The target was a DUF427 domain-containing protein with the sequence: MKAIWNNTIIADSNDIVEVEGNAYFPASAVKQEYLVESPTTSTCPWKGTARYYSLQVEGAENKDAAWYYPEPSQEAASIRGRVAFWKGVEIKE

The starting nanobody, numbered sequentially along the chain, was: QLQLVESGGGLVQAGGSMRLSCAASRNIYYYEMGWHRQAPGKQRELVAKILFSRTDYADSVKGRFTISRDNTKNTVYLQMNSLKVEDTAVYYCAALTYPQGIYYWGQGTQVTVSS

Modelled complex:
Amino acid sequence: MKAIWNNTIIADSNDIVEVEGNAYFPASAVKQEYLVESPTTSTCPWKGTARYYSLQVEGAENKDAAWYYPEPSQEAASIRGRVAFWKGVEIKE
Amino acid sequence: QLQLVESGGGLVQAGGSMRLSCAASRNIYYYEMGWHRQAPGKQRELVAKILFSRTDYADSVKGRFTISRDNTKNTVYLQMNSLKVEDTAVYYCAALTYPQGIYYWGQGTQVTVSS
């Protein structure tokens, strides 16, 4: 499964956890050269606090297009540190 | 994409009971599922929600309505007892996803409580 944005593969893995219709990639499968730390956080009532990355690809930016849970609840332990994508990032097999 | 289809609505007399069902197109285990309603001329309001074993109800329905789900059938239920004319509304099944805050909605089913 691949995460693709701006004609660029951002992440590629067959080790996916699906939660709430979101594909969660292993952190090791994400190409870190495209990630920019973001101060944005959000709180899920059951998973915990999400942190965000922006994507940067060849001068284009997709702000807060990726999220992860570094300290999830027990119910969400399977996605600890995994990265999911939104905001126009395409998920393909 | 998660699709939700309600059934079980109709006409019922005050004091009666009715059970609504919501069939989901995918596994709903990790979704916060709920029932909302909209009476004529009013805003849509939350009636009940369920996430894992945790439930929450609007004060107006506590003790009368019960939300439940069967994850093996990907179905959410609303058991409505001691119905009142004020319960007349279109009832919508909903799923709320995080962190996006996106609702998936069903088409709604009409519940009409006659005196």

All structures and statements about binding are computational predictions, and none was tested by experiment.

The first design combined Y30H+Y31H+P99K, and predicted binding was greatly reduced. In the starting nanobody, Tyr30 of CDR1 lay against target Val19 and Trp46, while Tyr31 rested on target Glu20 and hydrogen-bonded to the backbone of Gly21. Pro99 of CDR3 met the rings of target Tyr52 and Trp67. The variant could not be placed reliably, so the loss was not traceable to one replacement. The starting nanobody remained the parent sequence, the best so far and the basis for the next design.

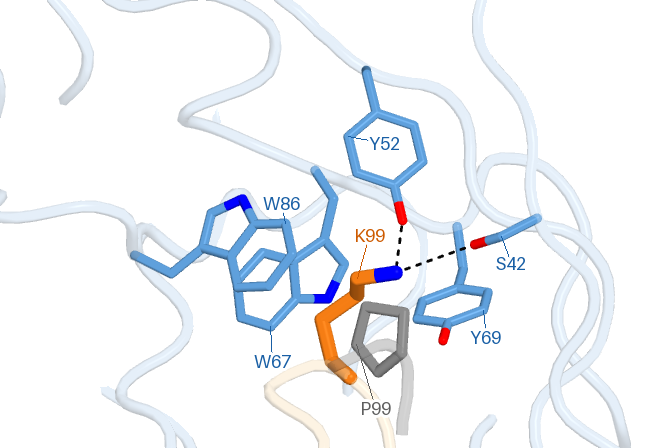
P99K near target Tyr52, Trp67 and Trp86, with the old side chain in gray, the new in orange and target residues in blue. Each close-up shows one of several predicted models, with close polar atoms joined by dashes; some don't hold up in repeat predictions, and the text doesn't count them.

Q100T, in CDR3, left predicted binding essentially unchanged and was not adopted. Gln100 had hydrogen-bonded to target Asn22 and touched Trp86. Threonine gave up that bond but reached both target Trp67 and Trp86, suggesting that added packing could offset the polar contact.

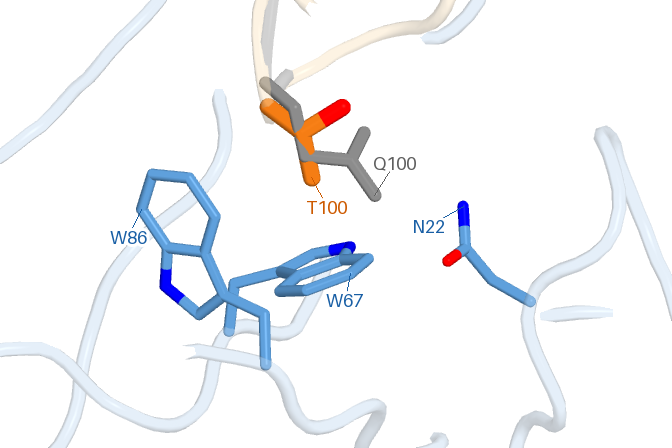
Q100T beside target Asn22, Trp67 and Trp86.

With F52Y+Y98D+Q100I, predicted binding fell sharply, and no dependable binding mode emerged. In the parent sequence, Phe52 of CDR2 contacted target Trp46 and Glu75. Tyr98 of CDR3 lay against target Cys44 and Pro45 and made backbone hydrogen bonds to Glu20 and Lys47. A short, charged aspartate may have covered that loop poorly, although its effect was not isolated.

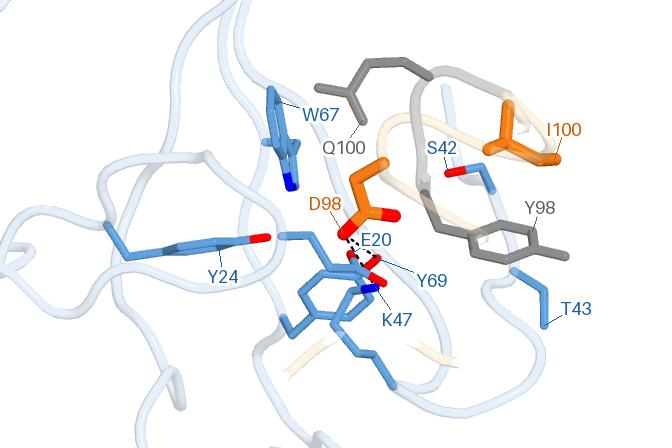
Y98D+Q100I among target residues including Glu20, Lys47 and Trp67.

P99K alone was predicted to weaken binding. Lysine retained the contacts with target Tyr52 and Trp67, added a hydrogen bond to Tyr52 and reached Trp86. However, the binder's Tyr98 lost its backbone hydrogen bond to target Lys47 while gaining contact with Trp46. Proline restricts the backbone, and it may have held CDR3 in a shape worth more than the added contacts.

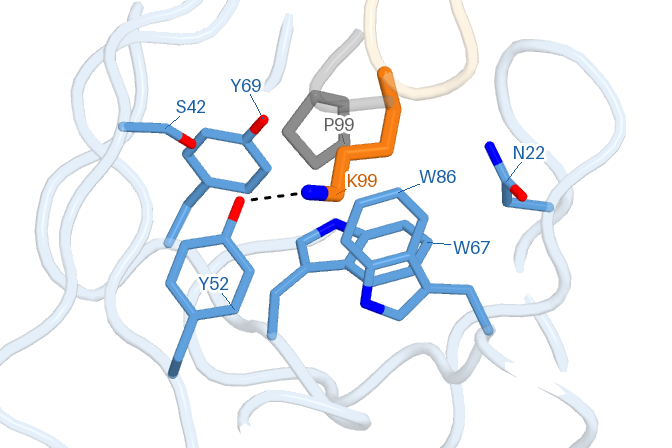
P99K with target Tyr52, Trp67 and Trp86.

Y31N+R54F+Y98H greatly reduced predicted binding. Smaller polar residues replaced the binder tyrosines that met target Glu20 and Gly21 at one site and Cys44 and Pro45 at the other, whereas Arg54 of CDR2 had only grazed target Trp46. Lost tyrosine packing was a plausible cause, but the modelled complex was too uncertain to show it.

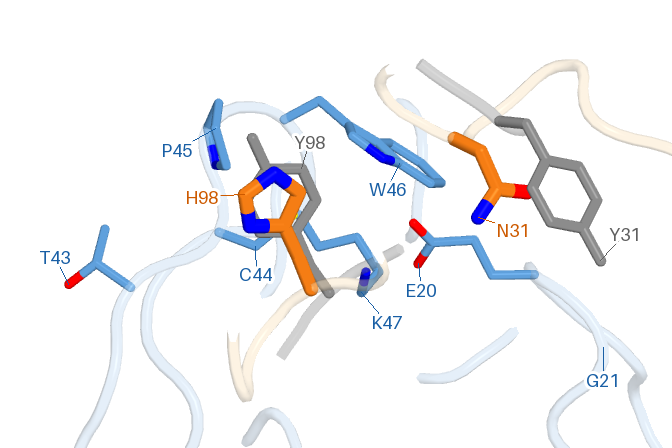
Y31N+Y98H near target Glu20, Gly21, Cys44 and Pro45.

The single replacement Y98R was predicted to weaken binding severely, and it left the nanobody without a well-defined position on the target. A flexible, charged side chain was apparently a poor substitute for a flat ring against target Cys44 and Pro45.

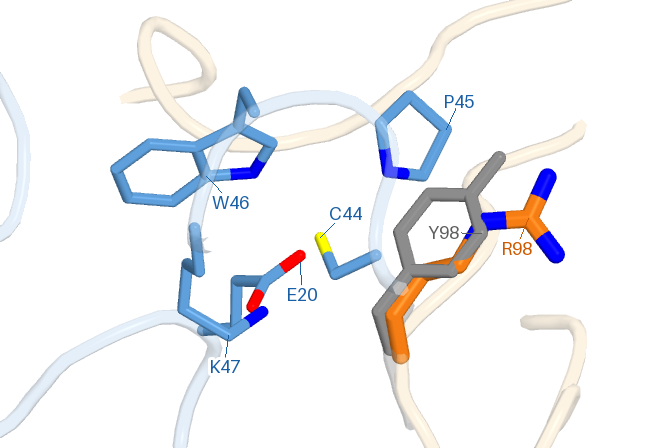
Y98R beside target Glu20 and the loop from Cys44 to Lys47.

For E32M+T97L+P99F, predicted binding was again much reduced, with no reliable complex. Glu32 of CDR1 had only brushed target Pro45, and Thr97 of CDR3 had rested on target Glu20. Enlarging both neighbours of the binder's Tyr98, while removing the proline, may have distorted CDR3.

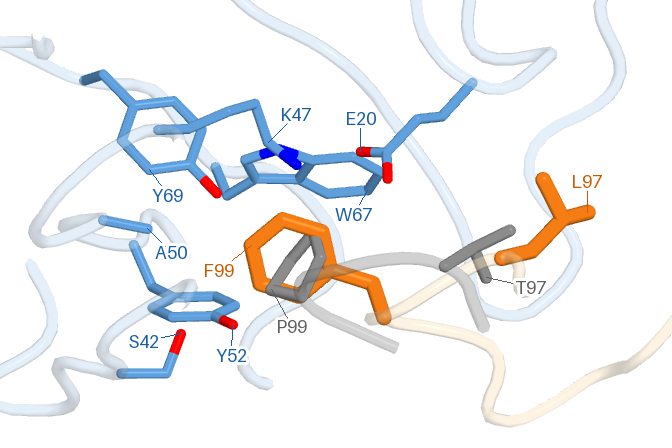
T97L+P99F near target Glu20, Tyr52 and Trp67.

E32Y+Y98H+Q100V also brought a large reduction in predicted binding. The new contacts could not be assigned. Histidine offered less surface than tyrosine for target Cys44 and Pro45, and valine could not reproduce the side-chain hydrogen bond to target Asn22, although Q100T had suggested that this bond was dispensable.

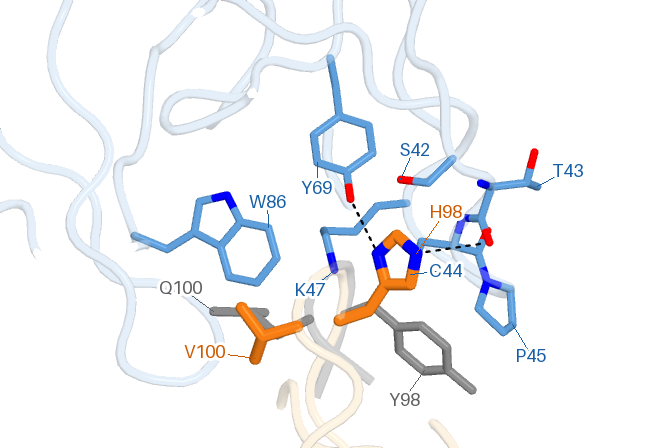
Y98H+Q100V with target Cys44, Pro45 and Trp86.

F52G+R54Q+Y98K was predicted to weaken binding greatly, and its placement was uncertain. The design removed the rings facing target Trp46 and Pro45, which probably deprived that loop of much of its nonpolar cover. The starting nanobody was still the parent sequence.

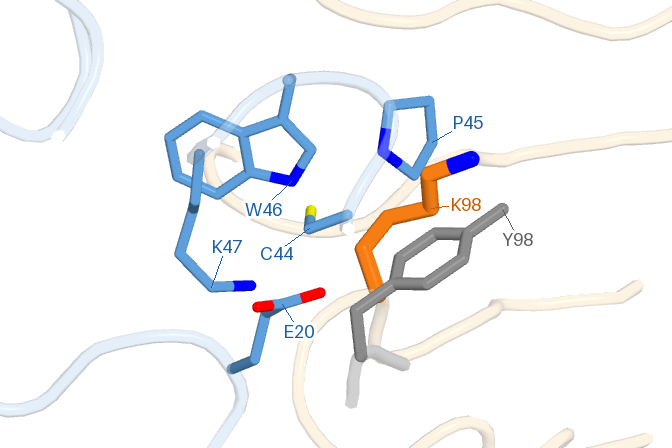
Y98K laid onto the earlier design's pose, with target Glu20, Cys44, Pro45 and Lys47.

Y30F improved predicted binding and entered the parent sequence. Phenylalanine lay against target Val19 and Trp46 just as tyrosine had, so the contacts did not explain the gain. One possibility was that the hydroxyl, costly to remove from water, earned nothing beside these largely nonpolar residues.

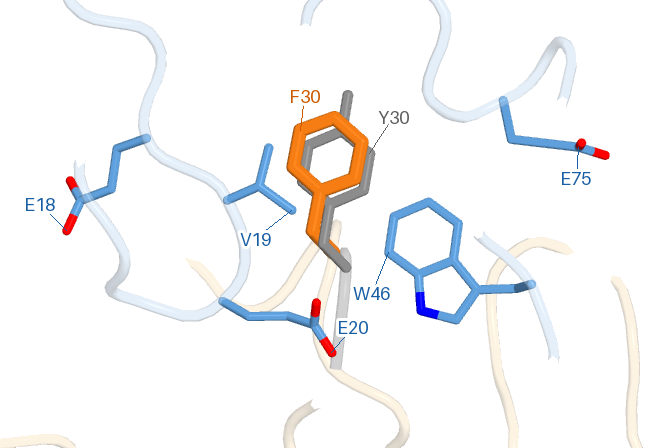
Y30F near target Val19 and Trp46.

With L51I+Y103E, predicted binding improved further, and both replacements were carried forward. Ile51 of CDR2 preserved the contact with target Trp46, and the binder's Pro99 gained one with target Trp86. Position 103, in CDR3, had no persistent target contact before or after. The branching of isoleucine may have fitted the tryptophan better, but an indirect effect of the binder's Glu103 could not be excluded.

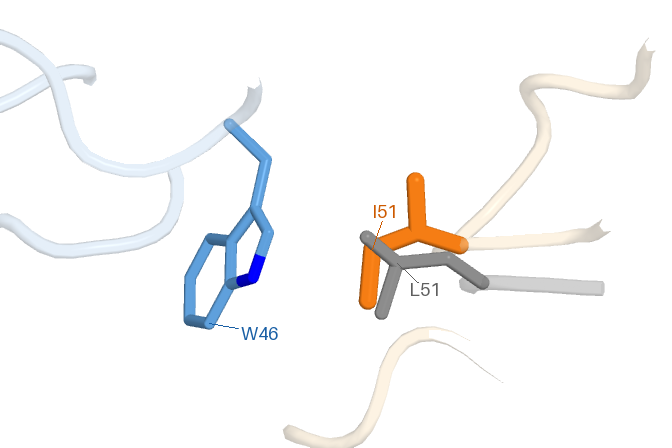
L51I beside target Trp46.

Y31K+I51M sharply reduced predicted binding relative to this new parent sequence and gave no trustworthy complex. Lysine might have seemed a natural partner for target Glu20, but it displaced a tyrosine that both lay against that residue and bonded to the backbone of Gly21. The more flexible methionine beside target Trp46 may also have contributed.

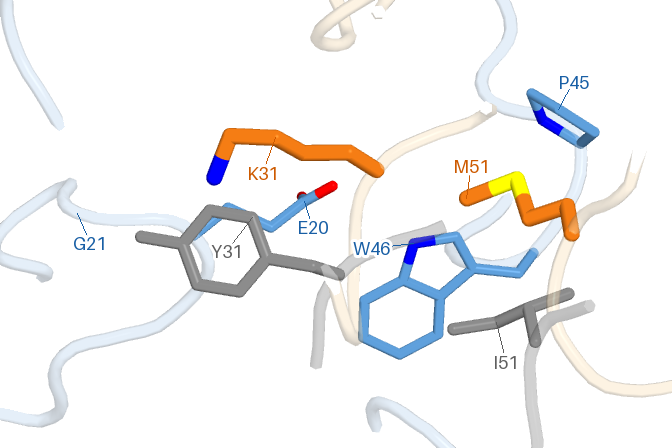
Y31K+I51M with target Glu20, Gly21 and Trp46.

Y98R, repeated in the updated parent sequence, was again predicted to weaken binding greatly. Here arginine still touched target Cys44 and Pro45, but the backbone hydrogen bonds to Glu20 and Lys47 were gone. A new bond from the binder's Arg54 to the backbone of target Pro45 did not compensate. The aromatic ring thus seemed to help position the backbone as well as supply packing.

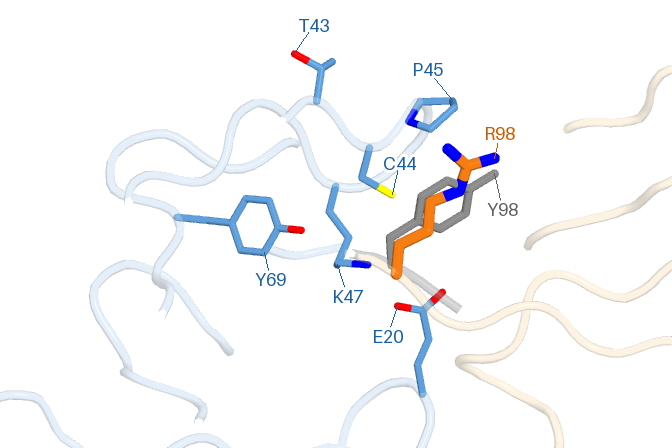
Y98R near target Glu20, Cys44, Pro45 and Lys47.

After Y31N+Q100F, predicted binding was much reduced, and the interface could not be modelled with confidence. Asparagine was probably too short to reproduce the tyrosine's contacts with target Glu20 and Gly21. Whether phenylalanine suited the space beside target Trp86 remained unresolved.

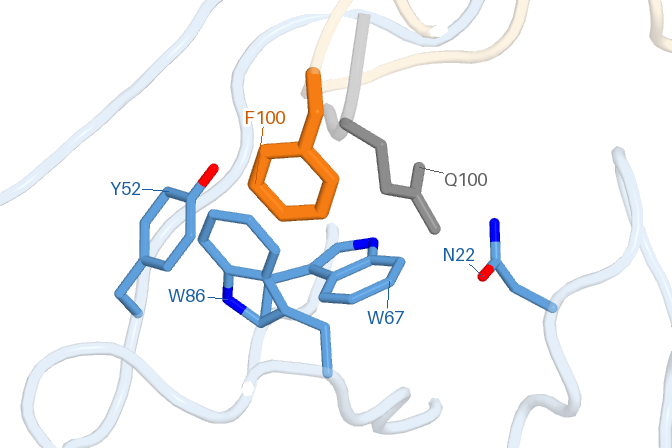
Q100F among target Asn22, Tyr52, Trp67 and Trp86.

E32L+Y98W+Q100L was predicted to strengthen binding and became the parent sequence. Trp98 kept the packing against target Cys44 and Pro45 and the backbone hydrogen bonds to Glu20 and Lys47. Leu100 lost the bond to target Asn22 but met both Trp67 and Trp86, whose rings suit a nonpolar side chain. In the binder, Leu32 remained marginal to target Pro45, and Pro99 lost its contact with target Trp86. Better hydrophobic packing was a reasonable explanation, though no single replacement could be credited.

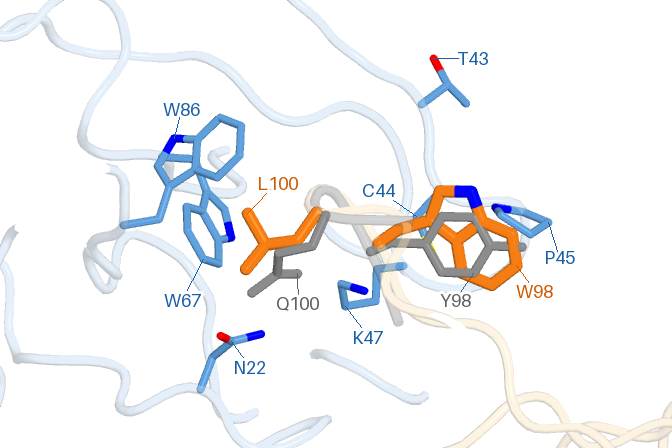
Y98W+Q100L with target Cys44, Pro45, Trp67 and Trp86.

Y31K+I51F+T97H greatly reduced predicted binding and yielded no credible arrangement of the two proteins. It removed the tyrosine that bonded to target Gly21 and introduced bulkier residues beside target Trp46 and Glu20. Either the lost contact or crowding could have been responsible.

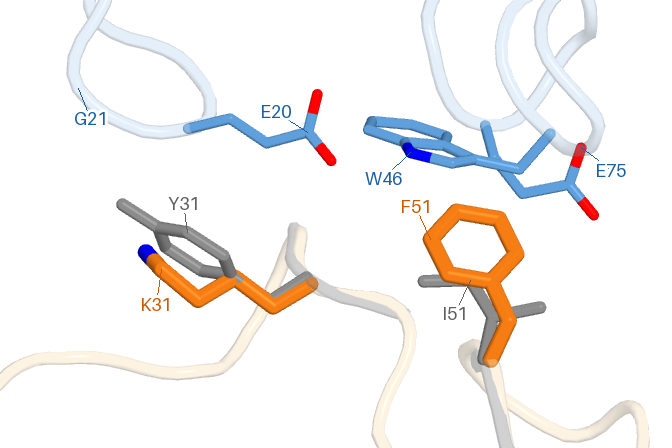
Y31K+I51F near target Glu20, Gly21 and Trp46.

For R54S+L100Q, predicted binding dropped steeply. Serine lost the light contacts that Arg54 had made with target Pro45, Trp46 and Glu75. Gln100 recovered the bond to target Asn22 but no longer reached Trp67. Elsewhere in the binder, Pro99 regained contact with target Trp86, while Trp98 lost its backbone bond to target Glu20. A shift in CDR3 or the loss of positive charge near target Glu75 might have accounted for the result.

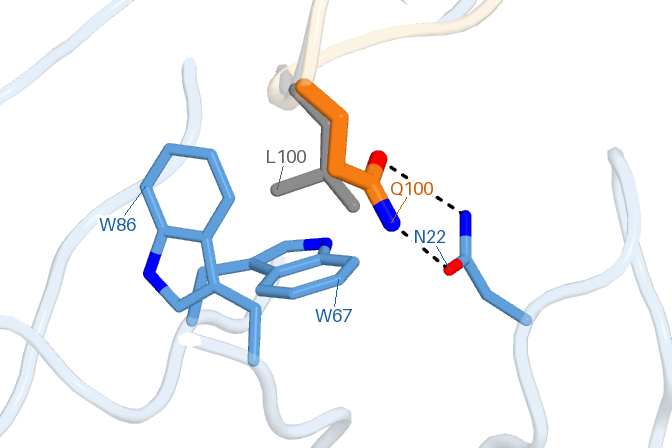
L100Q beside target Asn22, Trp67 and Trp86.

F30Y+I51L+W98Y restored three starting residues and was predicted to weaken binding greatly. Each kept the same target partners: Val19 and Trp46 for position 30, Trp46 for position 51, and Glu20, Cys44, Pro45 and Lys47 for position 98. The contacts therefore did not explain the loss, although its direction agreed with the earlier Y30F result.

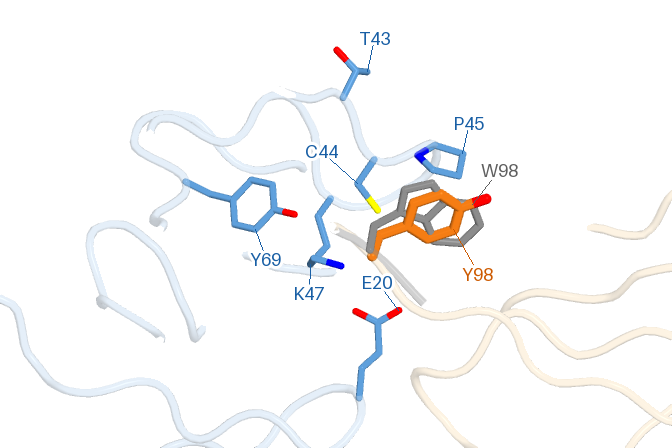
W98Y with target Glu20, Cys44, Pro45 and Lys47.

The best design overall carried Y30F+E32L+L51I+Y98W+Q100L+Y103E. Its interface was modelled with confidence, and predicted binding was greatly improved over the start. Its sequence was: QLQLVESGGGLVQAGGSMRLSCAASRNIYFYLMGWHRQAPGKQRELVAKIIFSRTDYADSVKGRFTISRDNTKNTVYLQMNSLKVEDTAVYYCAALTWPLGIEYWGQGTQVTVSS

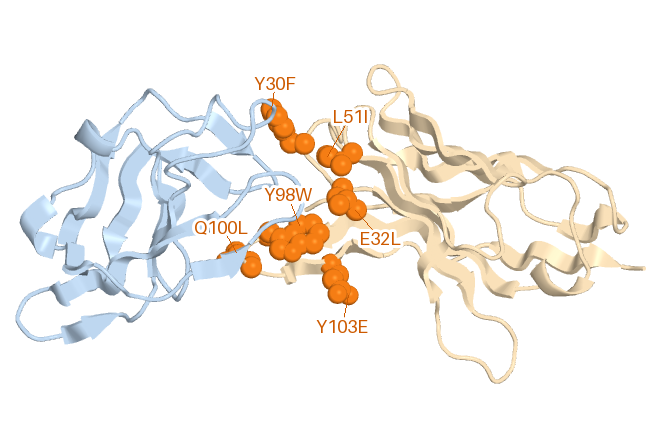
The final complex, with the target in pale blue, the binder in pale orange and side chains that differ from the start as orange spheres.

Against this target, the predictions favored a large aromatic residue at binder position 98, tryptophan in the best design, lying on target Cys44 and Pro45 with backbone bonds to Glu20 and Lys47. Beside it they favored proline at 99 and, as part of a combined change, leucine at 100, facing target Tyr52, Trp67 and Trp86. Target Trp46 was best served by nonpolar side chains, namely the binder's Phe30, Ile51 and Phe52. The best design also retained a salt bridge from Arg26 to target Glu18, Tyr31 and Thr97 against target Glu20, and the peripheral Arg54, although none of these binder residues was varied alone.

The predictions disfavored arginine at 98 and lysine at 99, as well as every combination that removed the binder's Tyr31 or put a smaller or charged residue at 98. They favored modest refinements of nonpolar shape that left the backbone hydrogen bonds of CDR3 intact.